Designing a minibinder against a Leptospira DUF1499 protein

The target is a DUF1499 domain-containing protein from Leptospira.

Target sequence, possibly a single domain: MRNHKSTTAITLSFVVMLLTNCTGTRPDNLGIRTGKLLDCPKTPNCINSFSDPSDKEHFRNPEPYKKPTSEAMGILKQRILSFPRTKIIKEENNYLYVEFTSLLMRYVDDVEFYFDEKSKLLHFRSASRLGKSDLGVNRKRIETLLKEIEI

Starting binder: SREELIEKLRELVREYKDPYSNIVDVLVAVVKGITMILEMAEDEGQLDDDLQELINELLIFGINKVIDYLESQ

Predicted starting complex, target first:
């Protein structure tokens, strides 16, 4: 007779996952490592400003910024939170990790932003947690978020 | 209502989440789902961003099923 809070939460989460299961498991290997973000997998559902520029499938130029990092972060956060179904997972002085969840299937994209203060470049990685093709969703998200952003 | 549409779409695709689903039946379900969304758009007089997102999600679902099918050959 196990009716602990954690046991109940695990059981309810399992049932929800069986009913709506395209959420996947949050990765534990994201973040800034050796001054970079995690490489993209081979699948075309990932955009990364650190990718080789010749890798057209994964590469997008980082975004220059002029304002102090804390101010640029605040502006970016306001724009991110104006989008539906966003959840900030981690926030540090120069780093932001956000989950974007889709409306129908509950697909989760893991989106990271890294403000490199030395170069004054905003780097990012936007990747689908599951699947292989995203039909350009991650690239379109970055383009929309950064379009005419005044940072 | 949009909520009723979303529930019907979820029910429609739930039958084909199994990796062993027949690929033709999966694709038929995708087309059926897109048709339902387009009927809602016609009833409302517009195809807004949310309805376009629903279509795109069904397309992503279908494309990934096709990829899985091709990789299993």
């Amino acid at each position: 007779m196990r009716n602990h809070k954690s046991t109940t939460a695990i059981t309810l989460s399992f049932v929800v996952m069986l009913l709506t299961n395209c959420t996947g498991t949050r990765p534990d290997n994201l973040g800034i490592r050796t001054g970079k973000l995690l490489d993209c997998p081979k699948t075309p559902n990932c955009i990364n400003s650190f990718s080789d520029p010749s890798d057209k499938e994964h590469f997008r130029n980082p975004e220059p910024y002029k304002k102090p990092t804390s101010e640029a972060m605040g502006i970016l956060k306001q724009r991110i939170l104006s989008f539906p179904r966003t959840k900030i997972i981690k926030e540090e002085n120069n780093y932001l990790y956000v989950e974007f969840t889709s409306l129908l299937m509950r697909y989760v994209d893991d989106v990271e932003f890294y403000f490199d203060e030395k170069s004054k470049l905003l780097h990012f990685r936007s990747a689908s947690r599951l699947g292989k093709s995203d039909l350009g969703v991650n690239r379109k998200r970055i383009e929309t978020l950064l379009k005419e952003i005044e940072i | 209502s949009r909520e009723e549409l979303i529930e019907k779409l979820r029910e429609l695709v739930r039958e084909y989440k199994d990796p062993y689903s027949n690929i033709v039946d999966v694709l038929v379900a995708v087309v059926k789902g897109i048709t339902m969304i387009l009927e809602m758009a016609e009833d409302e007089g517009q195809l807004d961003d949310d309805l376009q997102e629903l279509i795109n999600e069904l397309l992503i679902f279908g494309i990934n099923k096709v990829i899985d099918y091709l990789e299993s050959q």

Every structure and binding outcome here is computed by a model; none is measured.

Problem: Does changing binder Asn56 to Gln and Glu57 to Asp make the starting design less effective at binding?

Solution: No, it is predicted to be more effective, and becomes the incumbent, the best design so far, on which new variants are built. In helix 3, the longer Gln56 packs against target Val137, which Asn56 only grazes. Asp57 gives up its contacts with target Leu103, keeps hydrogen bonds to Ser102 and the Leu104 and Met105 backbone, and adds contact with Tyr107. The shorter acid may fit this loop better, but either substitution could be responsible.

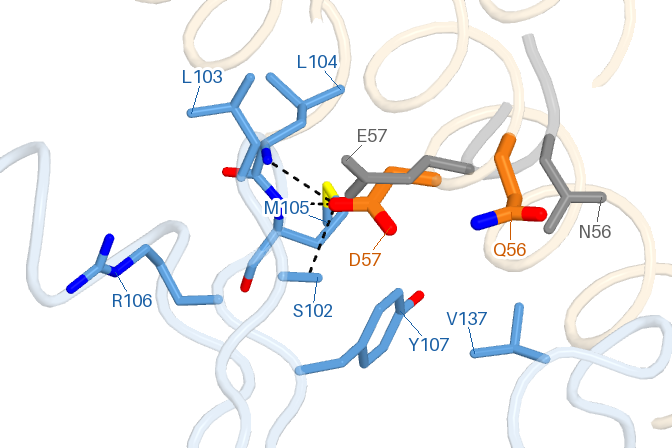
Binder Asn56 to Gln and Glu57 to Asp, old side chains gray and new orange, with target Ser102 through Tyr107 and Val137 in blue. Each close-up shows one of several predicted models, with close polar atoms joined by dashes; the text counts only contacts that most of the models share.

Problem: Is binding better after Arg10 to Gly, Val13 to Tyr and Asp50 to Gln?

Solution: No, it is predicted to be worse. In helix 1, Gly10 loses arginine's hydrogen bonds to the backbone of target Leu103 and Leu104, and binder Ile6 and Leu54 each lose packing there. Tyr13 and Gln50 keep their predecessors' contacts, so suspicion falls on glycine, which also tends to loosen helices.

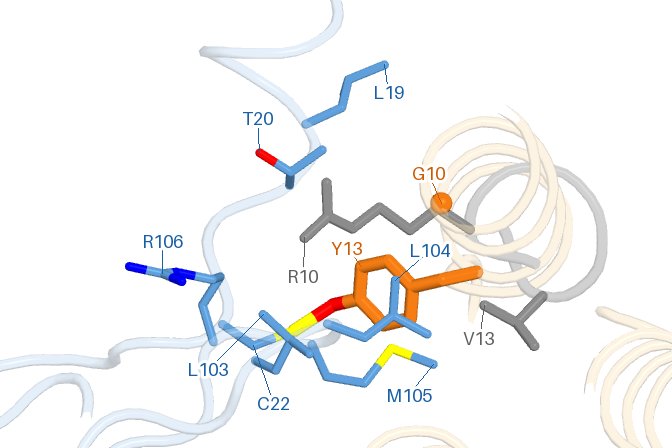
Arg10 to Gly and Val13 to Tyr, with target Leu103, Leu104 and Met105.

Problem: Would a variant with Ile6 to Glu and Arg14 to Ile outcompete the incumbent?

Solution: No, the model suggests it would lose. Ile14 adds target Val16 and Leu19 to arginine's contact with Thr20, but Glu6 only brushes target Leu103, against which isoleucine rests. A charge beside that nonpolar side chain may cost more than the new packing returns.

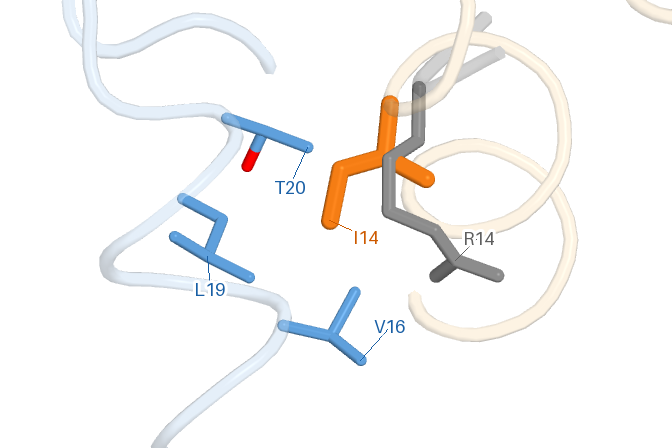
Arg14 to Ile, with target Val16, Leu19 and Thr20.

Problem: Would Arg10 to His, Asp50 to Asn and Phe61 to Val make a stronger or a weaker candidate?

Solution: Much weaker, by prediction. His10 touches target Met17 and keeps the backbone hydrogen bond to Leu104, but loses the one to Leu103, perhaps for lack of reach. Binder Ile6 also leaves that leucine. Asn50 still meets target Leu103, and Val61 adds target Tyr107 to Met105, though either could share the blame.

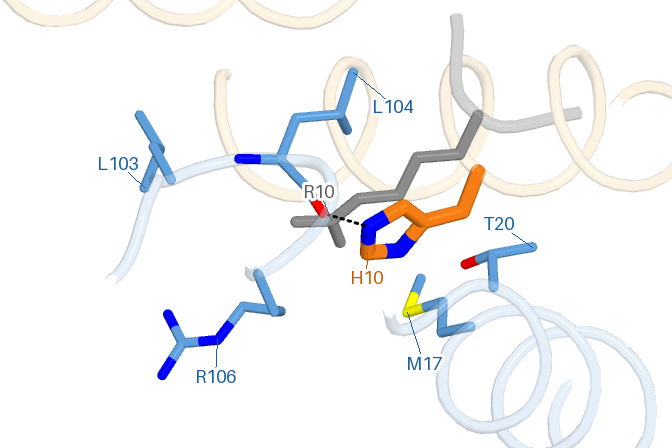
Arg10 to His, with target Met17, Leu103 and Leu104.

Problem: Are Lys17 to Tyr, Leu59 to Tyr and Ile60 to Met likely to make the binder stickier?

Solution: No, it is expected to be far less sticky. Tyr17 moves a backbone hydrogen bond from target Asn21 to Thr20 and reaches Met105. Tyr59 sits more firmly against target Leu135, and Met60 retains target Tyr107, Asp134 and Leu135. These contacts do not explain the drop.

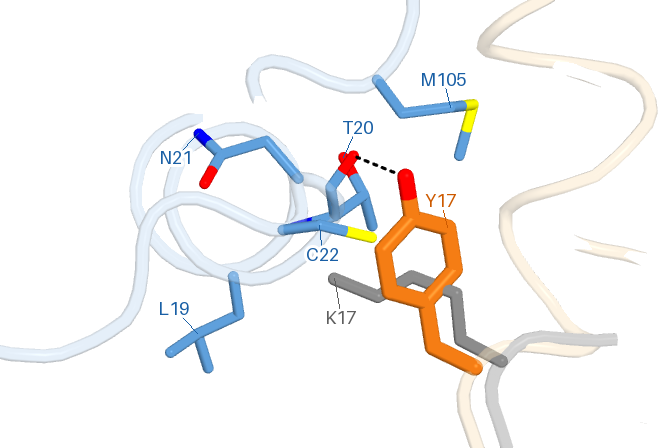
Lys17 to Tyr, with target Thr20, Asn21 and Met105.

Problem: Should the combination of Ile63 to Trp, Asn64 to Val and Glu71 to Asp be avoided?

Solution: Yes, predicted binding drops sharply, and the binder cannot be placed reliably. In the incumbent, Ile63 meets target Leu135, Asn64 hydrogen-bonds to the backbone of target Lys132 and Ser133, and Glu71 forms a salt bridge with that lysine. Valine's side chain cannot make those hydrogen bonds, while tryptophan may crowd the loop.

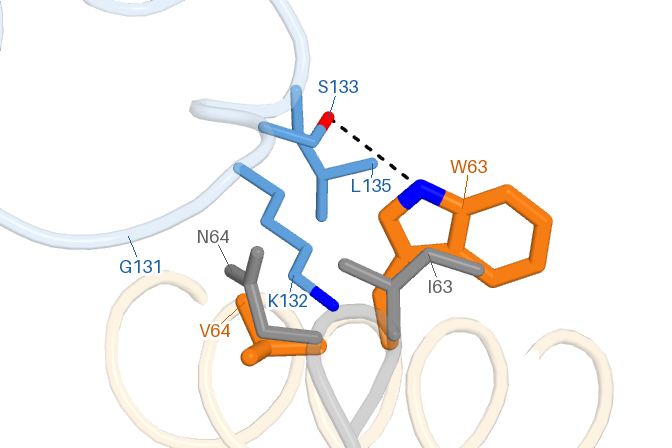
Ile63 to Trp and Asn64 to Val, with target Lys132, Ser133 and Leu135.

Problem: Do Arg14 to His, Lys17 to Tyr and Gln56 to Tyr render the binder less effective?

Solution: Yes, it is modelled as less effective. His14 adds contact with target Met17, while Tyr17 gains target Met105 but loses the backbone hydrogen bond to Asn21. Tyr56 only skims target Val137, where glutamine packs, so a rigid ring may fit this spot poorly.

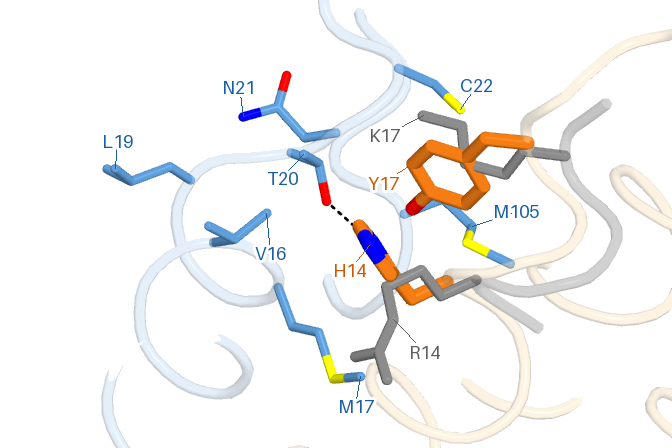
Arg14 to His and Lys17 to Tyr, with target Met17, Thr20, Asn21 and Met105.

Problem: Is binding better after Lys17 to Ser, Asp57 to Glu and Ile63 to Val?

Solution: Not better; the prediction is about unchanged, and the incumbent stays. Ser17 lets go of target Thr20 and Asn21, and binder Glu71 loses packing against target Lys132. Glu57 still hydrogen-bonds to target Ser102 and the adjoining loop, and Val63 still covers target Leu135. Conserving the chemistry at those two positions may be enough.

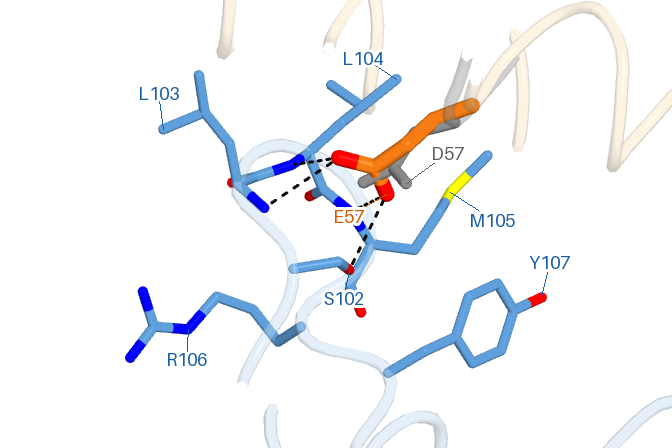
Asp57 to Glu, with target Ser102 through Tyr107.

Problem: Would a variant with Glu7 to Asp, Asp50 to Glu and Leu59 to Phe outcompete the incumbent?

Solution: No, it would be expected to lose. Before and after, binder position 7 has no lasting target contact, position 50 lies against target Leu103, and position 59 hardly reaches target Leu135. The contacts leave this loss unexplained.

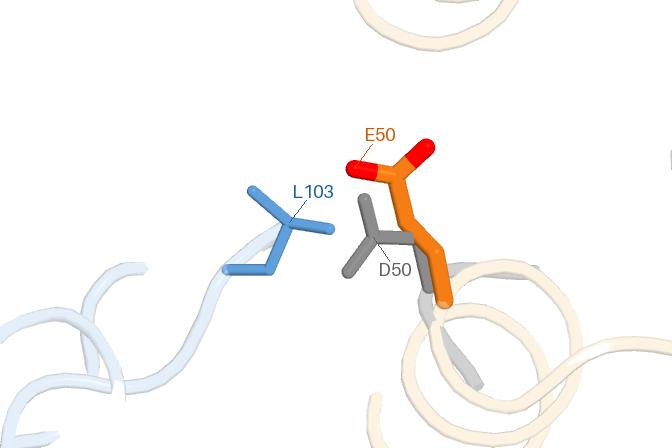
Asp50 to Glu, with target Leu103.

Problem: Would Glu53 to Tyr, Leu54 to Phe and Leu59 to Ile give a stronger or a weaker candidate?

Solution: Far weaker, the model suggests, with no dependable bound arrangement. Tyr53 removes the charge that pairs with target Arg85, and Phe54 puts a ring where leucine nestles against target Leu103 and Leu104. Lost charge and crowding are both plausible causes; position 59 has little contact to lose.

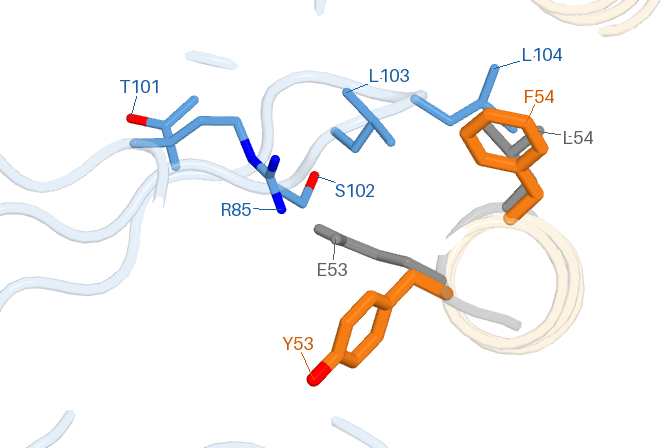
Glu53 to Tyr and Leu54 to Phe, with target Arg85, Leu103 and Leu104.

Problem: Are Asp50 to Leu and Glu71 to Ala likely to make the binder stickier?

Solution: No, it is predicted to be less sticky. Although greasier than aspartate, Leu50 makes less contact with target Leu103, and binder Glu53 loses its hydrogen bond to that residue's backbone. Ala71 forfeits the salt bridge to target Lys132. Either missing acid could matter.

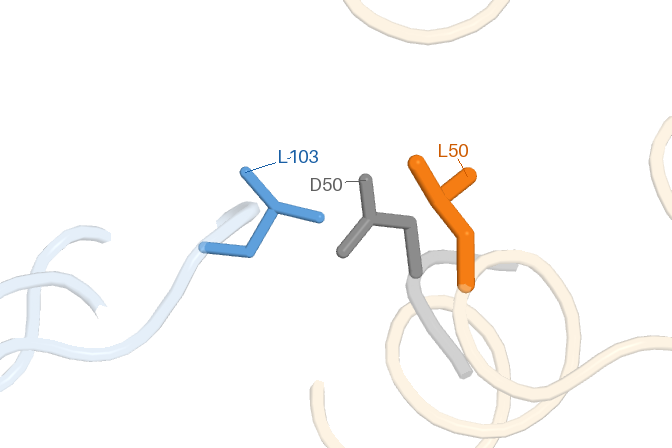
Asp50 to Leu, with target Leu103.

Problem: Should the combination of Met36 to Glu, Asp57 to Glu and Ile60 to Pro be avoided?

Solution: Yes, computed binding falls steeply, and the binder's placement becomes uncertain. Proline is the likeliest cause, since it disrupts helices and replaces a side chain lying across target Tyr107, Asp134 and Leu135. Glu57 is tolerated in an earlier variant. Met36, in helix 2, has no persistent target contact, though a charge there might disturb the fold.

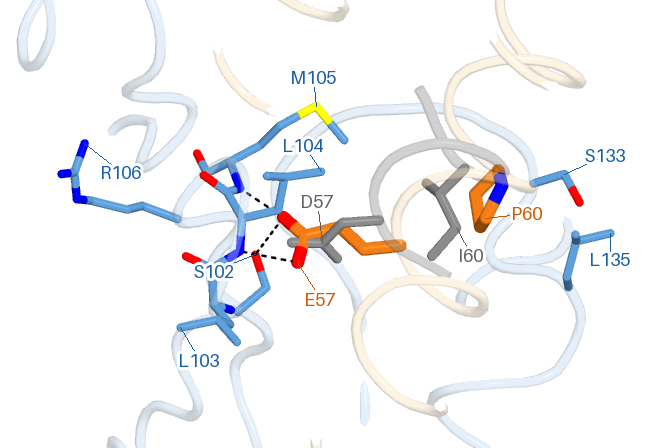
Asp57 to Glu and Ile60 to Pro, with target Ser102 through Arg106 and Leu135.

Problem: Do Asp50 to Asn, Glu53 to Arg and Asn64 to Phe render the binder less effective?

Solution: Yes, far less effective in the model, which finds no trustworthy complex. Arg53 puts a positive charge where glutamate pairs with target Arg85, and Phe64 cannot reproduce asparagine's hydrogen bonds to target Lys132 and Ser133. Helix 3 probably loses two separate anchors.

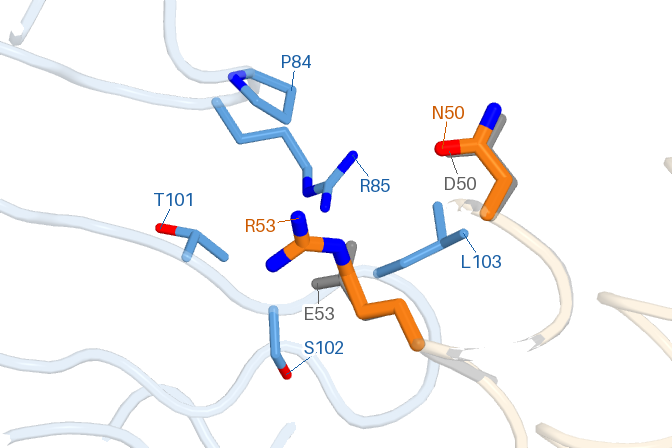
Asp50 to Asn and Glu53 to Arg, overlaid on the incumbent's pose, with target Arg85 and Leu103.

Problem: Is binding better after Val13 to Glu, Leu59 to Val and Ile63 to Asp?

Solution: No, it is computed to be worse. Val59 settles against target Leu135 and Asp63 gains a hydrogen bond to target Ser133, but binder Ile6 and Ile60 lose target Leu103 and Tyr107, respectively. Glu13 and Asp63 also press charges against the target's nonpolar Met105 and Leu135, which may outweigh the gains.

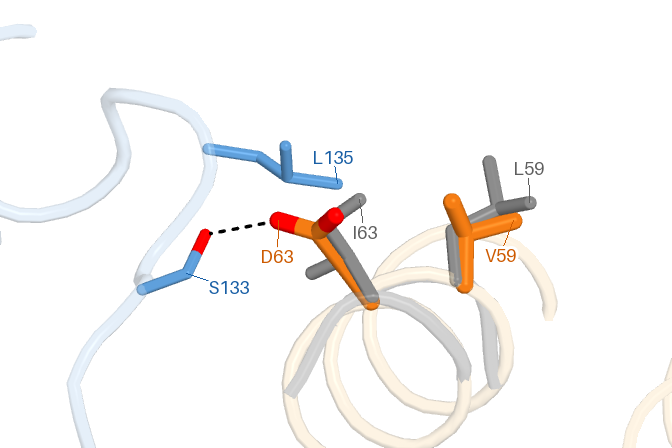
Leu59 to Val and Ile63 to Asp, with the incumbent overlaid on the variant's pose beside target Ser133 and Leu135.

Problem: Would a variant with Arg10 to Met and Lys17 to Gln outcompete the incumbent?

Solution: No, the prediction is that it would lose. Met10 touches target Leu104 without arginine's backbone hydrogen bonds, and binder Ile6 again leaves target Leu103. Gln17 gives up target Thr20 and Asn21, but so does Ser17 in an evenly matched variant, which points toward position 10.

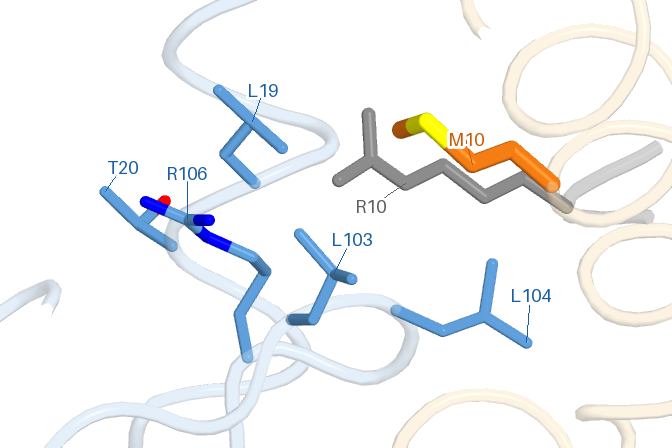
Arg10 to Met, with target Leu103, Leu104 and Arg106.

Problem: Would Asp50 to Ala and Phe61 to Ile make a stronger or a weaker candidate?

Solution: Weaker, it seems from the model. Ala50 and Ile61 keep only faint contact with target Leu103 and Met105, respectively. Binder Val13 also loses that methionine, and binder Asp57 trades hydrogen bonds to target Ser102 and Met105 for one to Leu103. The smaller side chains may let this loop sit differently.

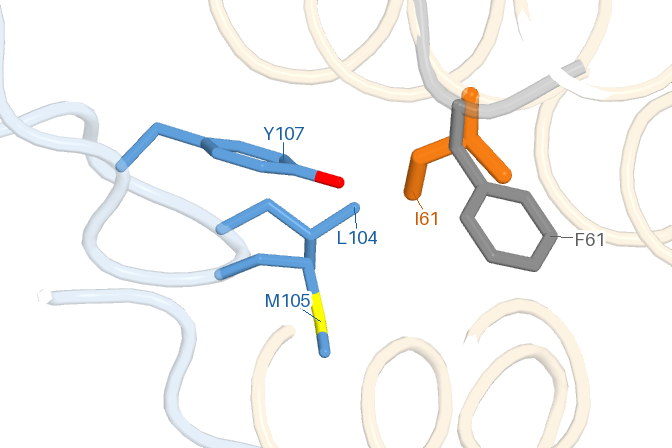
Phe61 to Ile, with target Leu104, Met105 and Tyr107.

Problem: Are Arg14 to Ala, Lys17 to Ser and Ile63 to Ala likely to make the binder stickier?

Solution: No, predicted binding is about unchanged, so the incumbent remains. Ala14 and Ser17 largely withdraw from target Thr20 and Asn21, and binder Glu71 loses packing against target Lys132, while Ala63 still meets target Leu135. Long side chains appear dispensable at the three substituted positions.

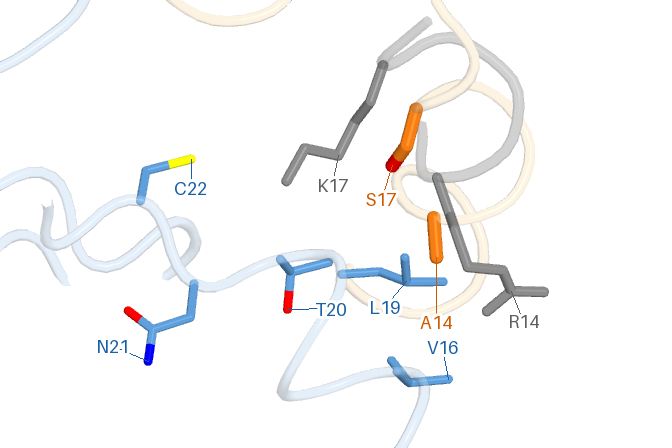
Arg14 to Ala and Lys17 to Ser, with target Leu19, Thr20 and Asn21.

Problem: Should the combination of Arg14 to Ala, Glu53 to Asp and Leu59 to Lys be avoided?

Solution: No, it boosts predicted binding and becomes the incumbent. Asp53 keeps the salt bridge to target Arg85 and the hydrogen bond to the Leu103 backbone, and binder Asp50 now pairs with that arginine too. Ala14 eases off target Thr20 as binder Glu11 gains target Val16, while Lys59 stays marginal. The shorter side chains at 14 and 53 may let their neighbours approach, though no substitution is tested alone.

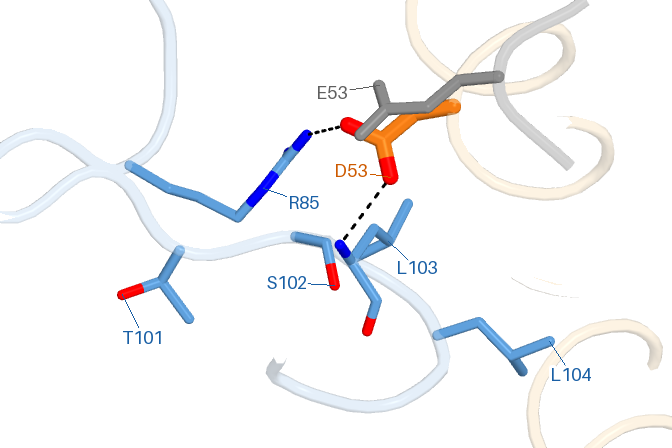
Glu53 to Asp, with target Arg85, Ser102 and Leu103.

Problem: Do Lys17 to Ser, Ile37 to Val and Leu54 to Ile render this new incumbent less effective?

Solution: No, it is predicted to be more effective, and all three are kept. Ser17 sheds lysine's backbone hydrogen bonds to target Leu19 and Asn21, while binder Ala14 now rests against target Val16 and Leu19. Ile54 retains target Leu103 and Leu104, Val37 stays off the interface, and binder Phe61 loses target Met105. A small residue at 17 may let the target's helix settle closer, but the credit cannot be separated.

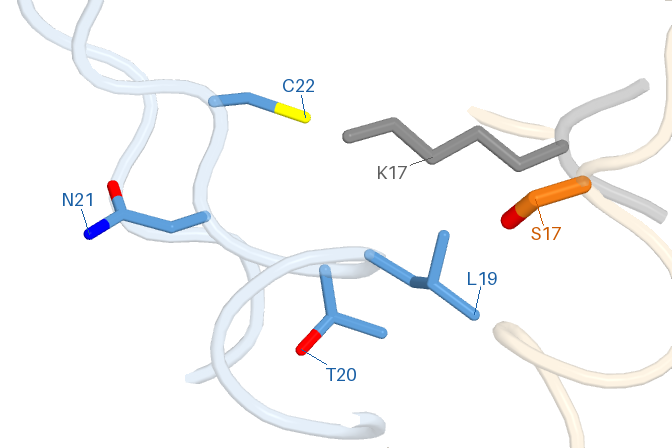
Lys17 to Ser, with target Leu19 through Cys22.

This last variant is the best overall and is predicted to bind far better than the start, with a confidently modelled interface. It carries Arg14 to Ala, Lys17 to Ser, Ile37 to Val, Glu53 to Asp, Leu54 to Ile, Asn56 to Gln, Glu57 to Asp and Leu59 to Lys.

Final binder: SREELIEKLRELVAEYSDPYSNIVDVLVAVVKGITMVLEMAEDEGQLDDDLQDIIQDLKIFGINKVIDYLESQ

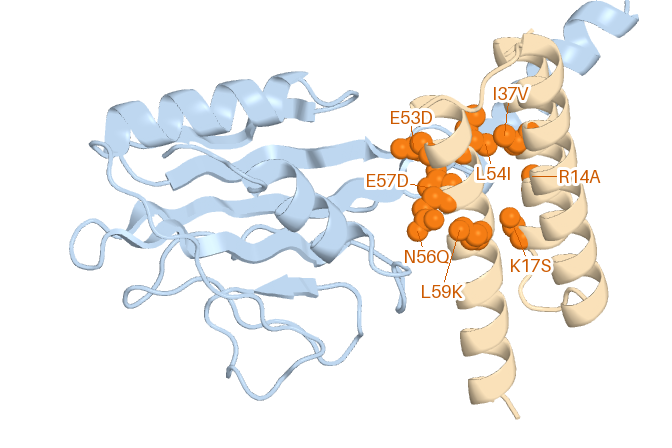
The final complex, with the target pale blue, the binder pale orange and side chains that differ from the start as orange spheres.

The predictions favor a binder that grips the target's Leu103 to Met105 loop in two ways. Nonpolar binder residues at 6, 9, 13, 54 and 58 cover its side chains, while Arg10, Asp53 and Asp57 hydrogen-bond to its backbone. Short acids at binder positions 50 and 53 pair with target Arg85.

Further along helix 3, the favored design sets Gln56 against target Val137, Ile60 across target Tyr107, Asp134 and Leu135, and a modest nonpolar residue at 63. Binder Asn64 holds the backbone of target Lys132 and Ser133, while binder Ile67, Asp68 and Glu71 surround that lysine. Small residues suit binder positions 14 and 17.

The predictions disfavor variants that replace binder Arg10, Asp50 or Asn64, remove the acid at 53 or 71, shrink Phe61, put charges at 6, 13 or 63, or bring proline or extra aromatic rings into helix 3. Because every variant combines substitutions, each of these preferences remains an inference.